The binder covered a patch of strands on its target, a DUF6795 domain-containing protein from Bowmanella, along with neighbouring loops and a stretch of helix. This surface mixed aromatic and aliphatic side chains with polar and charged ones, and the 73-residue minibinder met it mainly through helices 4 and 5. Nothing here was measured; all structures and effects on binding were predicted.

Target sequence: MGFFKKCMFSAVEGTVLSDGKPVEGVKVKRRYLWGAAEEEKIDYTTTNSAGRFSFPALYSSSLSVSLLPLHEAGVNQYIIFEYDNKEFDGWSFRKRNYELGGEKGESPLNLVCDLTSSAQINEDGGYLEDYYGVCKVVK

Starting binder: GPVMEQFQRLKDSGEDDVLFAKIREFGRLAGAEALADRIIAFAKKTDDAHKFLFHVMMNATDTQLKTFHEVFQ

A model of the two together, with the target as the first chain:
């Protein structure tokens, strides 16, 4: 049922590069914080020989949040890469809805992330749509 | 955009007190003085305009973020 389950994080498909070359064996940590429910979840994967990683969509529900019909939706989302004893901020975004594909219009969220780039604010249609890190959304 | 540009300019010129005054004005206008205090505390710890804006984005409601951008126009 849609009102019992809220999308915390759409599925993710991504590629990790270093200086434009795919990187195998990058540890990928995904985290969300759902402030209204005081709920945090973390999962992990690693990049394969093509530098690819993926995550399934994550859903959650809360009885107490379900009783707050006018609360503002907000889920803080993070993807962090660990490689060569360094951490890289990949994706930081505040998802302001509970819809699957509600980050950038589709699930999976498709990312290309070059670890040699600088983490930056990425402007995308308005300040509520901005995201931060080394990843870029691709279509 | 204007937030990162003003942050960078004020930090580069050592005008941190002007930056903090703008953040306090946001706090008064948005009714979010506690959030404004936390944003100031973070602004004291970083010179990176991207990290500054990211911190605000991740801690502000939609309405608060709108007001924040308006103050920094």
């Amino acid at each position: 049922m849609g009102f019992f389950k809220k999308c915390m994080f759409s599925a993710v498909e991504g590629t990790v590069l270093s200086d434009g070359k795919p990187v195998e064996g990058v540890k990928v940590k995904r985290r969300y914080l759902w402030g209204a429910a005081e709920e945090e979840k973390i999962d992990y994967t690693t990049t394969n020989s093509a530098g690819r990683f993926s995550f399934p969509a994550l859903y959650s529900s809360s009885l107490s949040v379900s009783l707050l019909p006018l609360h503002e939706a907000g889920v803080n989302q993070y993807i962090i890469f660990e490689y060569d004893n360094k951490e890289f901020d990949g994706w930081s975004f505040r998802k302001r809805n509970y819809e699957l594909g509600g980050e950038k219009g589709e699930s999976p969220l498709n990312l290309v992330c070059d670890l040699t780039s600088s983490a930056q604010i990425n402007e995308d249609g308005g300040y509520l749509e901005d995201y931060y890190g080394v990843c870029k959304v691709v279509k | 955009g204007p937030v990162m540009e003003q942050f960078q300019r004020l930090k580069d010129s050592g005008e941190d007190d002007v930056l903090f005054a703008k953040i306090r004005e946001f706090g008064r206008l948005a009714g979010a003085e506690a959030l404004a205090d936390r944003i100031i505390a973070f602004a004291k710890k970083t010179d990176d305009a991207h990290k500054f804006l990211f911190h605000v984005m991740m801690n502000a409601t939609d309405t608060q973020l709108k007001t924040f951008h308006e103050v920094f126009q």

## Design 1: M4R and M58K

Binder Met4, in helix 1, lay against target Ile121. Met58, in helix 4, nestled among target Asn76, Tyr78, Ser92, Phe93 and Arg94. The binder bearing M4R and M58K was predicted to engage the target far less tightly than the starting design did. Arg4 gained a salt bridge to target Glu123, but Lys58 held no steady contact, and nearby backbone hydrogen bonds to target Arg96 and Glu72 disappeared. The methionine's niche probably rejected a charge, though neither mutation was tested alone.

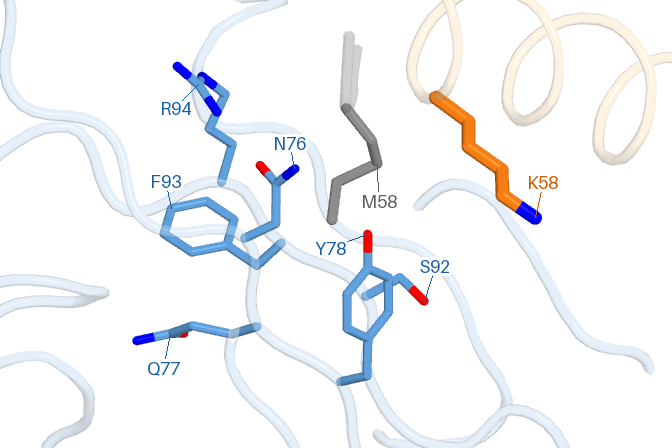
M58K beside target Asn76, Tyr78 and Phe93, with the old side chain gray, the new one orange and target residues blue. These views use one predicted model apiece and draw its polar contacts as dashes; the text follows the consensus of the predictions, so the two can differ.

## Design 2: H50F and K66Q

His50, in helix 4, touched target Gln120, Ile121 and Tyr132 and hydrogen-bonded to the Ile121 backbone; Lys66, in helix 5, leaned on target Tyr127. For H50F with K66Q, the predicted call was no real difference, and neither was kept. Phe50 met target Ile121 and Glu123, while Gln66 made no lasting contact. Broader packing by binder Phe54 may have offset the lost hydrogen bond.

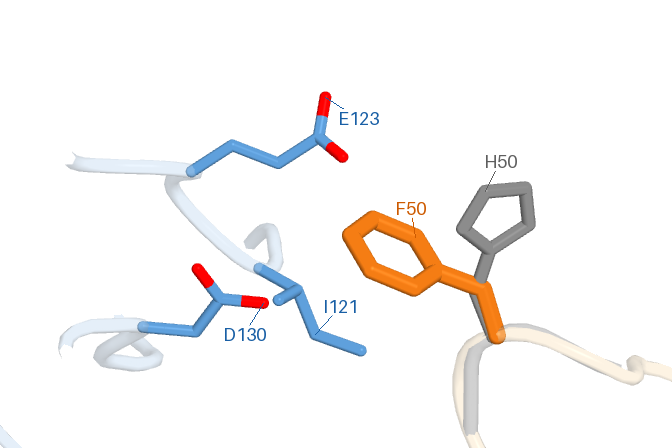
H50F near target Ile121, Glu123 and Asp130, with the old binder laid onto the new pose.

## Design 3: M57R

Met57, in helix 4, rested on target Ile121 and Asp130, its backbone bonded to target Arg96. When M57R was tried, modelled binding dropped sharply. Arg57 kept the backbone bond and formed a salt bridge with Asp130, but lost the methionine's packing. The ion pair apparently could not replace that close fit.

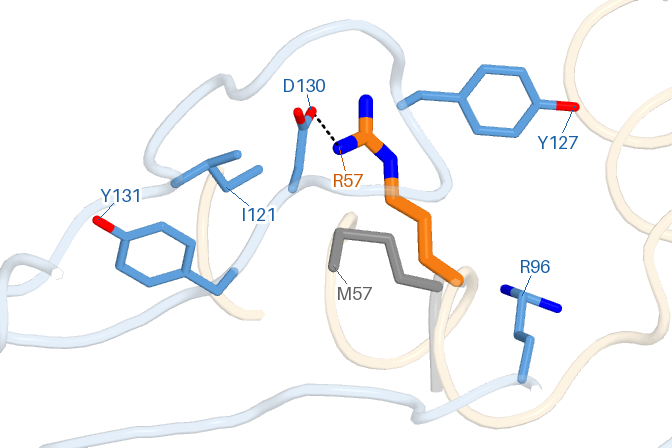
M57R among target Arg96, Ile121 and Asp130.

## Design 4: D62Y and H69Q

In helix 5, Asp62 formed a salt bridge with target Arg96 and touched target Glu72 and Leu128, while His69 lay on target Tyr127. D62Y and H69Q together yielded a far looser predicted binder. Tyr62 kept Leu128 and a backbone bond to Glu72 but lost Arg96; Gln69 still reached Tyr127. Trading an Arg96 partner for a bulky ring was a plausible cause, although H69Q may have contributed.

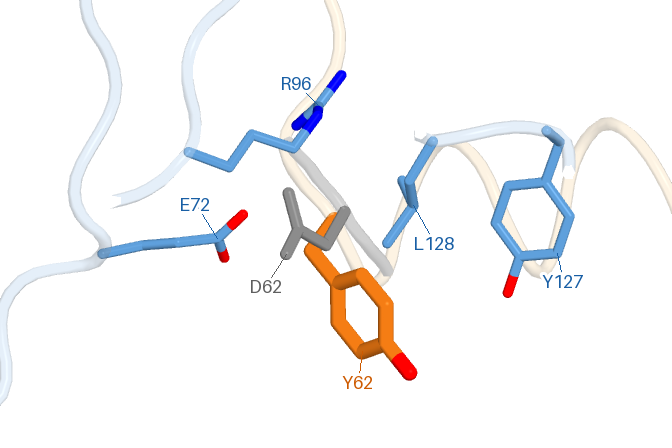
D62Y beside target Glu72, Arg96 and Leu128.

## Design 5: G1S

The binder's N-terminal Gly1 made a backbone hydrogen bond to target Glu123. Set against the running best, still the starting design, G1S had the predicted advantage and was carried forward. Ser1 had no stable target contact, but binder His50 exchanged its bond to target Ile121 for one to Glu123, and binder Phe54 gained packing on Ile121. These shifts did not clearly explain the gain.

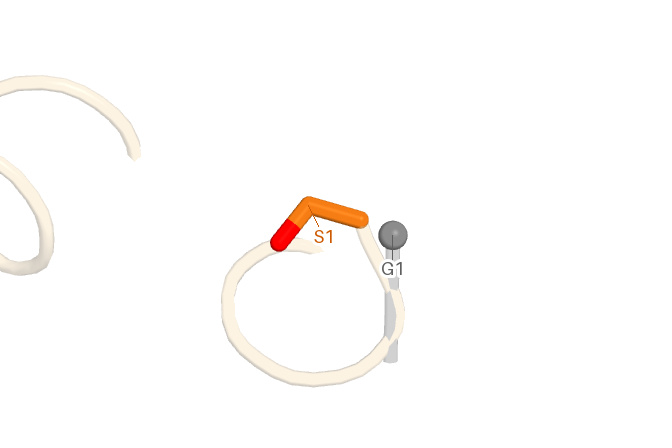
G1S with the old binder laid onto the new pose and no target residue close enough to draw.

## Design 6: L53G and F54N

In helix 4, Leu53 now touched target Tyr127, and Phe54 spread across target Ser92, Ile121, Asp130, Tyr131 and Tyr132. The computed outcome of L53G with F54N was a gain in binding, and both joined G1S in the running best. Gly53 only grazed Ile121 and Asn54 kept just Tyr132, while binder Ser1, Met4 and His50 took up contacts with target Glu123, Ile121 and Gln120, respectively. Shedding bulk may have let the binder settle better, but neither mutation could be credited alone.

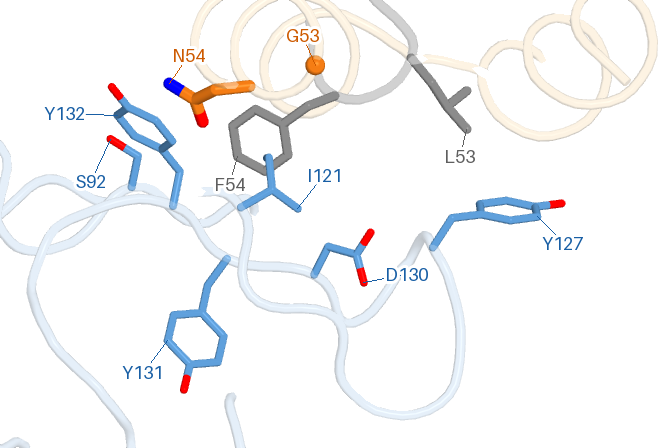
L53G and F54N near target Ile121, Tyr127 and Tyr132.

## Design 7: M57K and L65Q

Binder Met57 sat against target Asp130 and Tyr131, and Leu65, in helix 5, against target Tyr127. The binder bearing M57K and L65Q was expected to engage the target less tightly than the running best did. Lys57 hydrogen-bonded to the target backbone at Tyr127, Leu128 and Asp130, but gave up Tyr131 and the backbone bond to target Arg96. Gln65 touched Tyr127 and Leu128. Stripping water from these polar groups perhaps cost more than the new bonds returned.

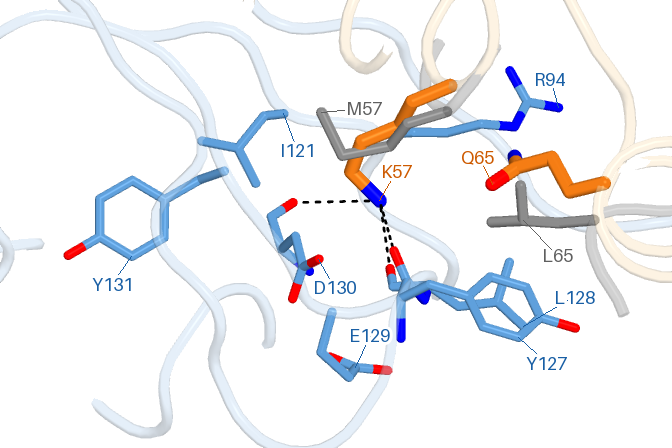
M57K and L65Q with target Tyr127, Leu128, Asp130 and Tyr131.

## Design 8: H50L

Binder His50 again touched target Gln120 and Tyr132 and bonded to the backbone of target Ile121. For H50L, the predicted call was far worse. Leu50 merely rested on Ile121, and new hydrogen bonds elsewhere did not compensate. Since phenylalanine had been tolerated, albeit in an earlier background and alongside K66Q, losing a flat ring may have mattered as well as losing the bond.

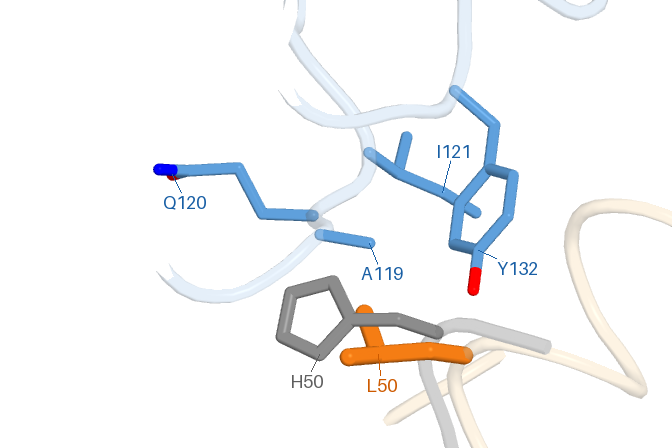
H50L beside target Gln120, Ile121 and Tyr132.

## Design 9: N54W

Binder Asn54 touched only target Tyr132. With N54W, binding dropped in the model. Trp54 hydrogen-bonded to target Ser92 and covered the patch phenylalanine once had, but binder Ser1, Met4 and His50 lost their respective contacts with target Glu123, Ile121 and Gln120. A large ring here seemed to gain local packing at the expense of the neighbouring interface.

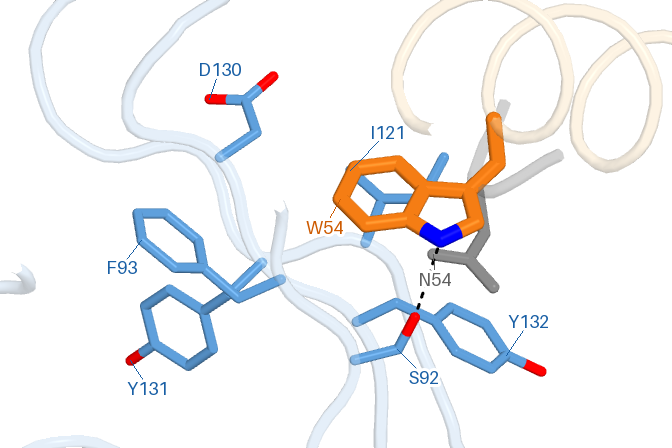
N54W among target Ser92, Ile121, Tyr131 and Tyr132.

## Design 10: D62T

Binder Asp62 paired with target Arg96 and touched target Leu128, but also sat near the like charge of target Glu72. D62T yielded a tighter predicted binder, which became the running best. Thr62 hydrogen-bonded to Arg96 and kept Leu128. Binder Thr63 gained hydrogen bonds to Glu72, and binder Ala60 a backbone bond to target Arg94. Removing the repulsion probably let Glu72 settle against the start of helix 5.

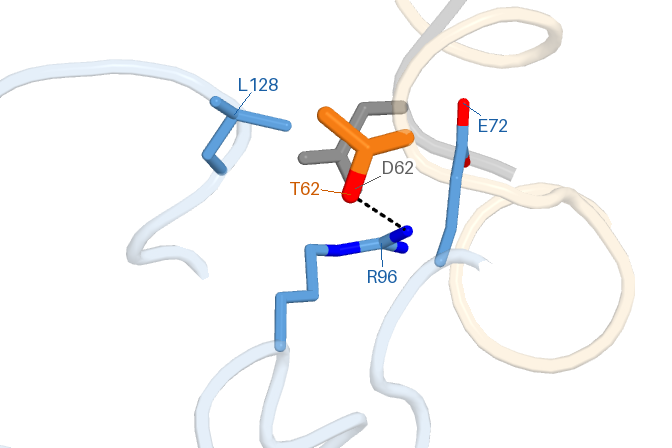
D62T with target Glu72, Arg96 and Leu128.

## Design 11: M58E

Binder Met58 still filled the niche formed by target Asn76, Tyr78, Ser92, Phe93 and Arg94. The outcome of M58E was a large predicted loss of binding. The variant could not be placed reliably on the target, so its contacts were unknown. As with lysine, burying a charge in this partly aromatic site was the likely difficulty.

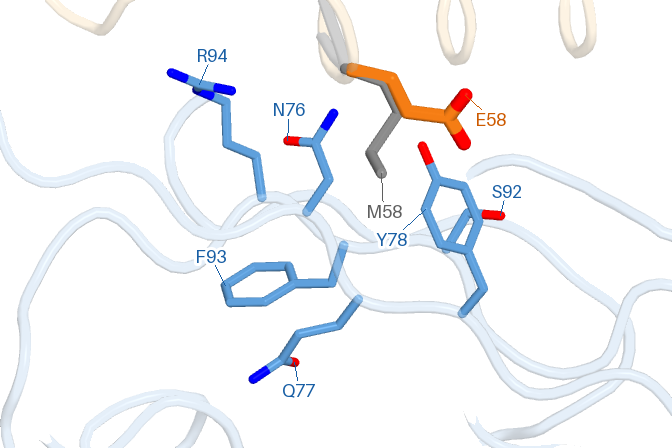
M58E laid onto the earlier design's pose, near target Tyr78, Phe93 and Arg94.

## Design 12: H69E

Binder His69 lay against target Tyr127. Between H69E and the running best, the predicted advantage went to the running best. Glu69 still touched Tyr127, but binder Thr63 lost its bonds to target Glu72 while Thr62 gained one. A carboxylate was probably a poorer partner than histidine for the electron-rich tyrosine ring.

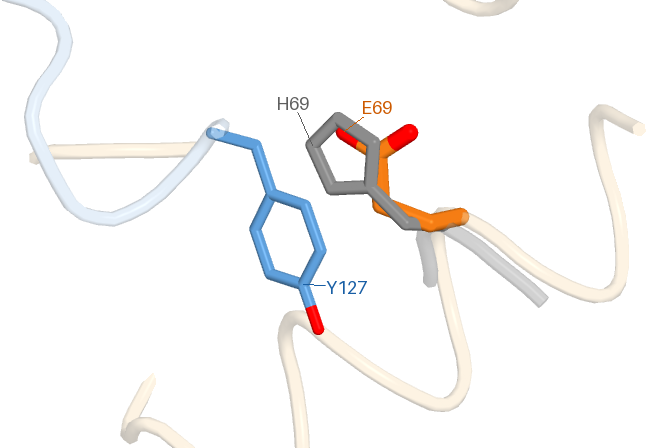
H69E beside target Tyr127.

## Design 13: K51R and N54S

In helix 4, Lys51 just brushed target Tyr132, and Asn54 packed against it. When K51R and N54S were tried, modelled binding held steady, and the running best stayed. Arg51 only skimmed target Asp89 and Tyr132, while Ser54 preserved the Tyr132 contact. Another small polar residue apparently sufficed at 54.

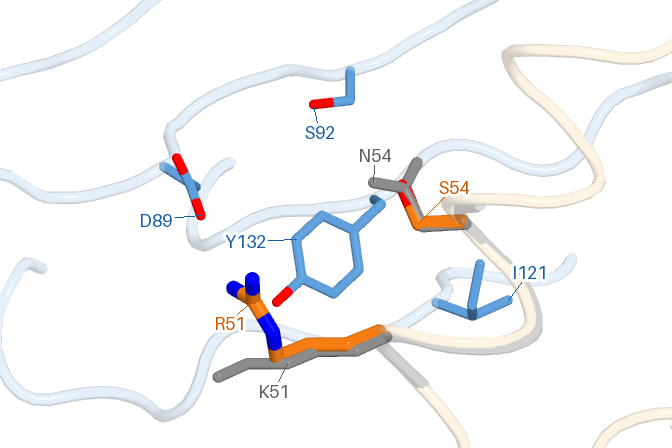
K51R and N54S near target Asp89, Ser92 and Tyr132.

## Design 14: T62S

Binder Thr62 bonded to target Glu72 and Arg96 and touched target Leu128. T62S yielded a binder predicted to be about equivalent to the running best and was not adopted. Ser62 kept both bonds but lost Leu128, which binder Leu65 picked up. The hydroxyl thus seemed more important than the methyl group.

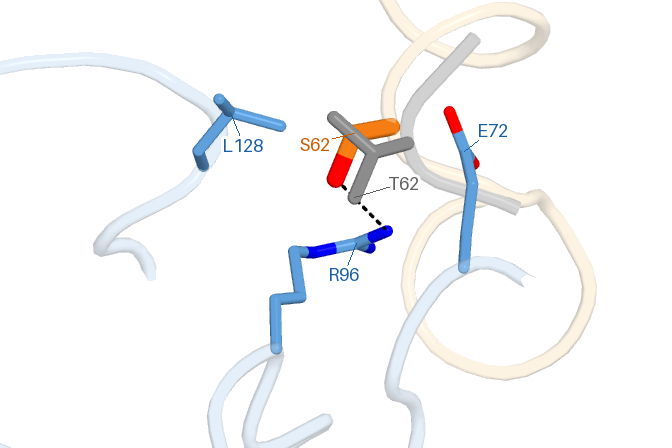
T62S beside target Glu72, Arg96 and Leu128.

## Design 15: L65M

Binder Leu65 rested on target Tyr127. L65M against the running best was roughly a tie in predicted binding, so leucine stayed. Met65 reached both Tyr127 and target Leu128, but binder Lys66 slipped off Tyr127, perhaps cancelling any benefit.

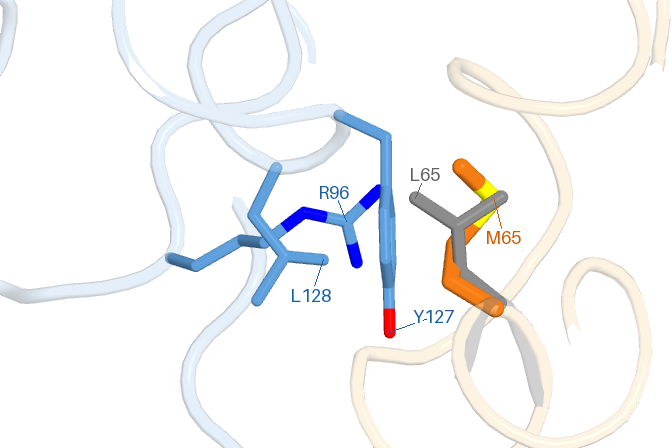
L65M near target Arg96, Tyr127 and Leu128.

## Design 16: K66M

Binder Lys66 also lay along target Tyr127. The computed outcome of K66M was no real change in binding, and lysine was retained. Met66 made the same contact, suggesting that the aliphatic chain served here regardless of charge.

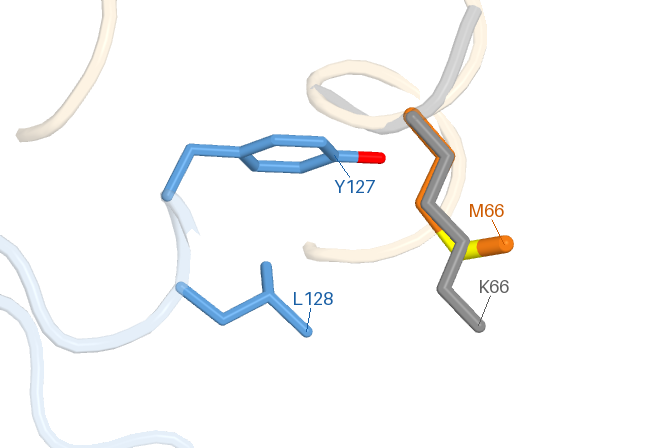
K66M beside target Tyr127 and Leu128.

## What the predictions favored

The best design carried G1S, L53G, F54N and D62T. It was predicted to bind far better than the start, with a confidently modelled interface.

Final binder: SPVMEQFQRLKDSGEDDVLFAKIREFGRLAGAEALADRIIAFAKKTDDAHKFGNHVMMNATTTQLKTFHEVFQ

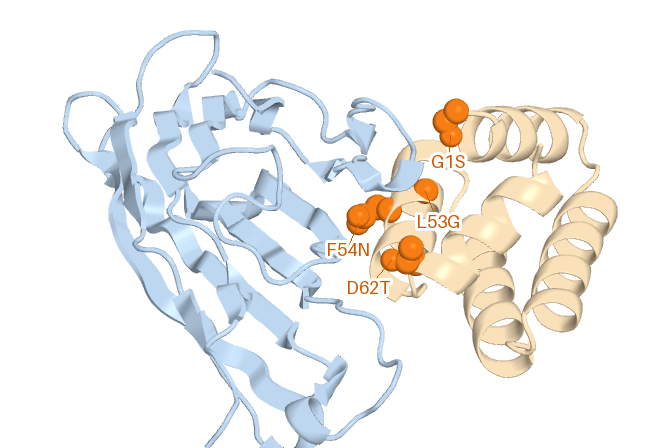
The final complex, with the target pale blue, the binder pale orange and side chains that differ from the start as orange spheres.

The predictions favored methionine at binder position 58, beside target Tyr78 and Phe93, and at 57, against target Asp130 and Tyr131. Every design with a charge at either position fared worse, even with new polar bonds. Position 50 favored histidine, or possibly another aromatic ring, over leucine. Position 54 preferred a small polar residue to a large ring, at least alongside Gly53.

At binder position 62, the predictions favored a small, neutral hydroxyl side chain that could bond to target Arg96 without repelling target Glu72. Binder positions 65, 66 and 69 covered target Tyr127, tolerating methionine at the first two but disfavoring glutamate at the last. Extra bulk or charge was best avoided wherever it cost existing packing and backbone hydrogen bonds.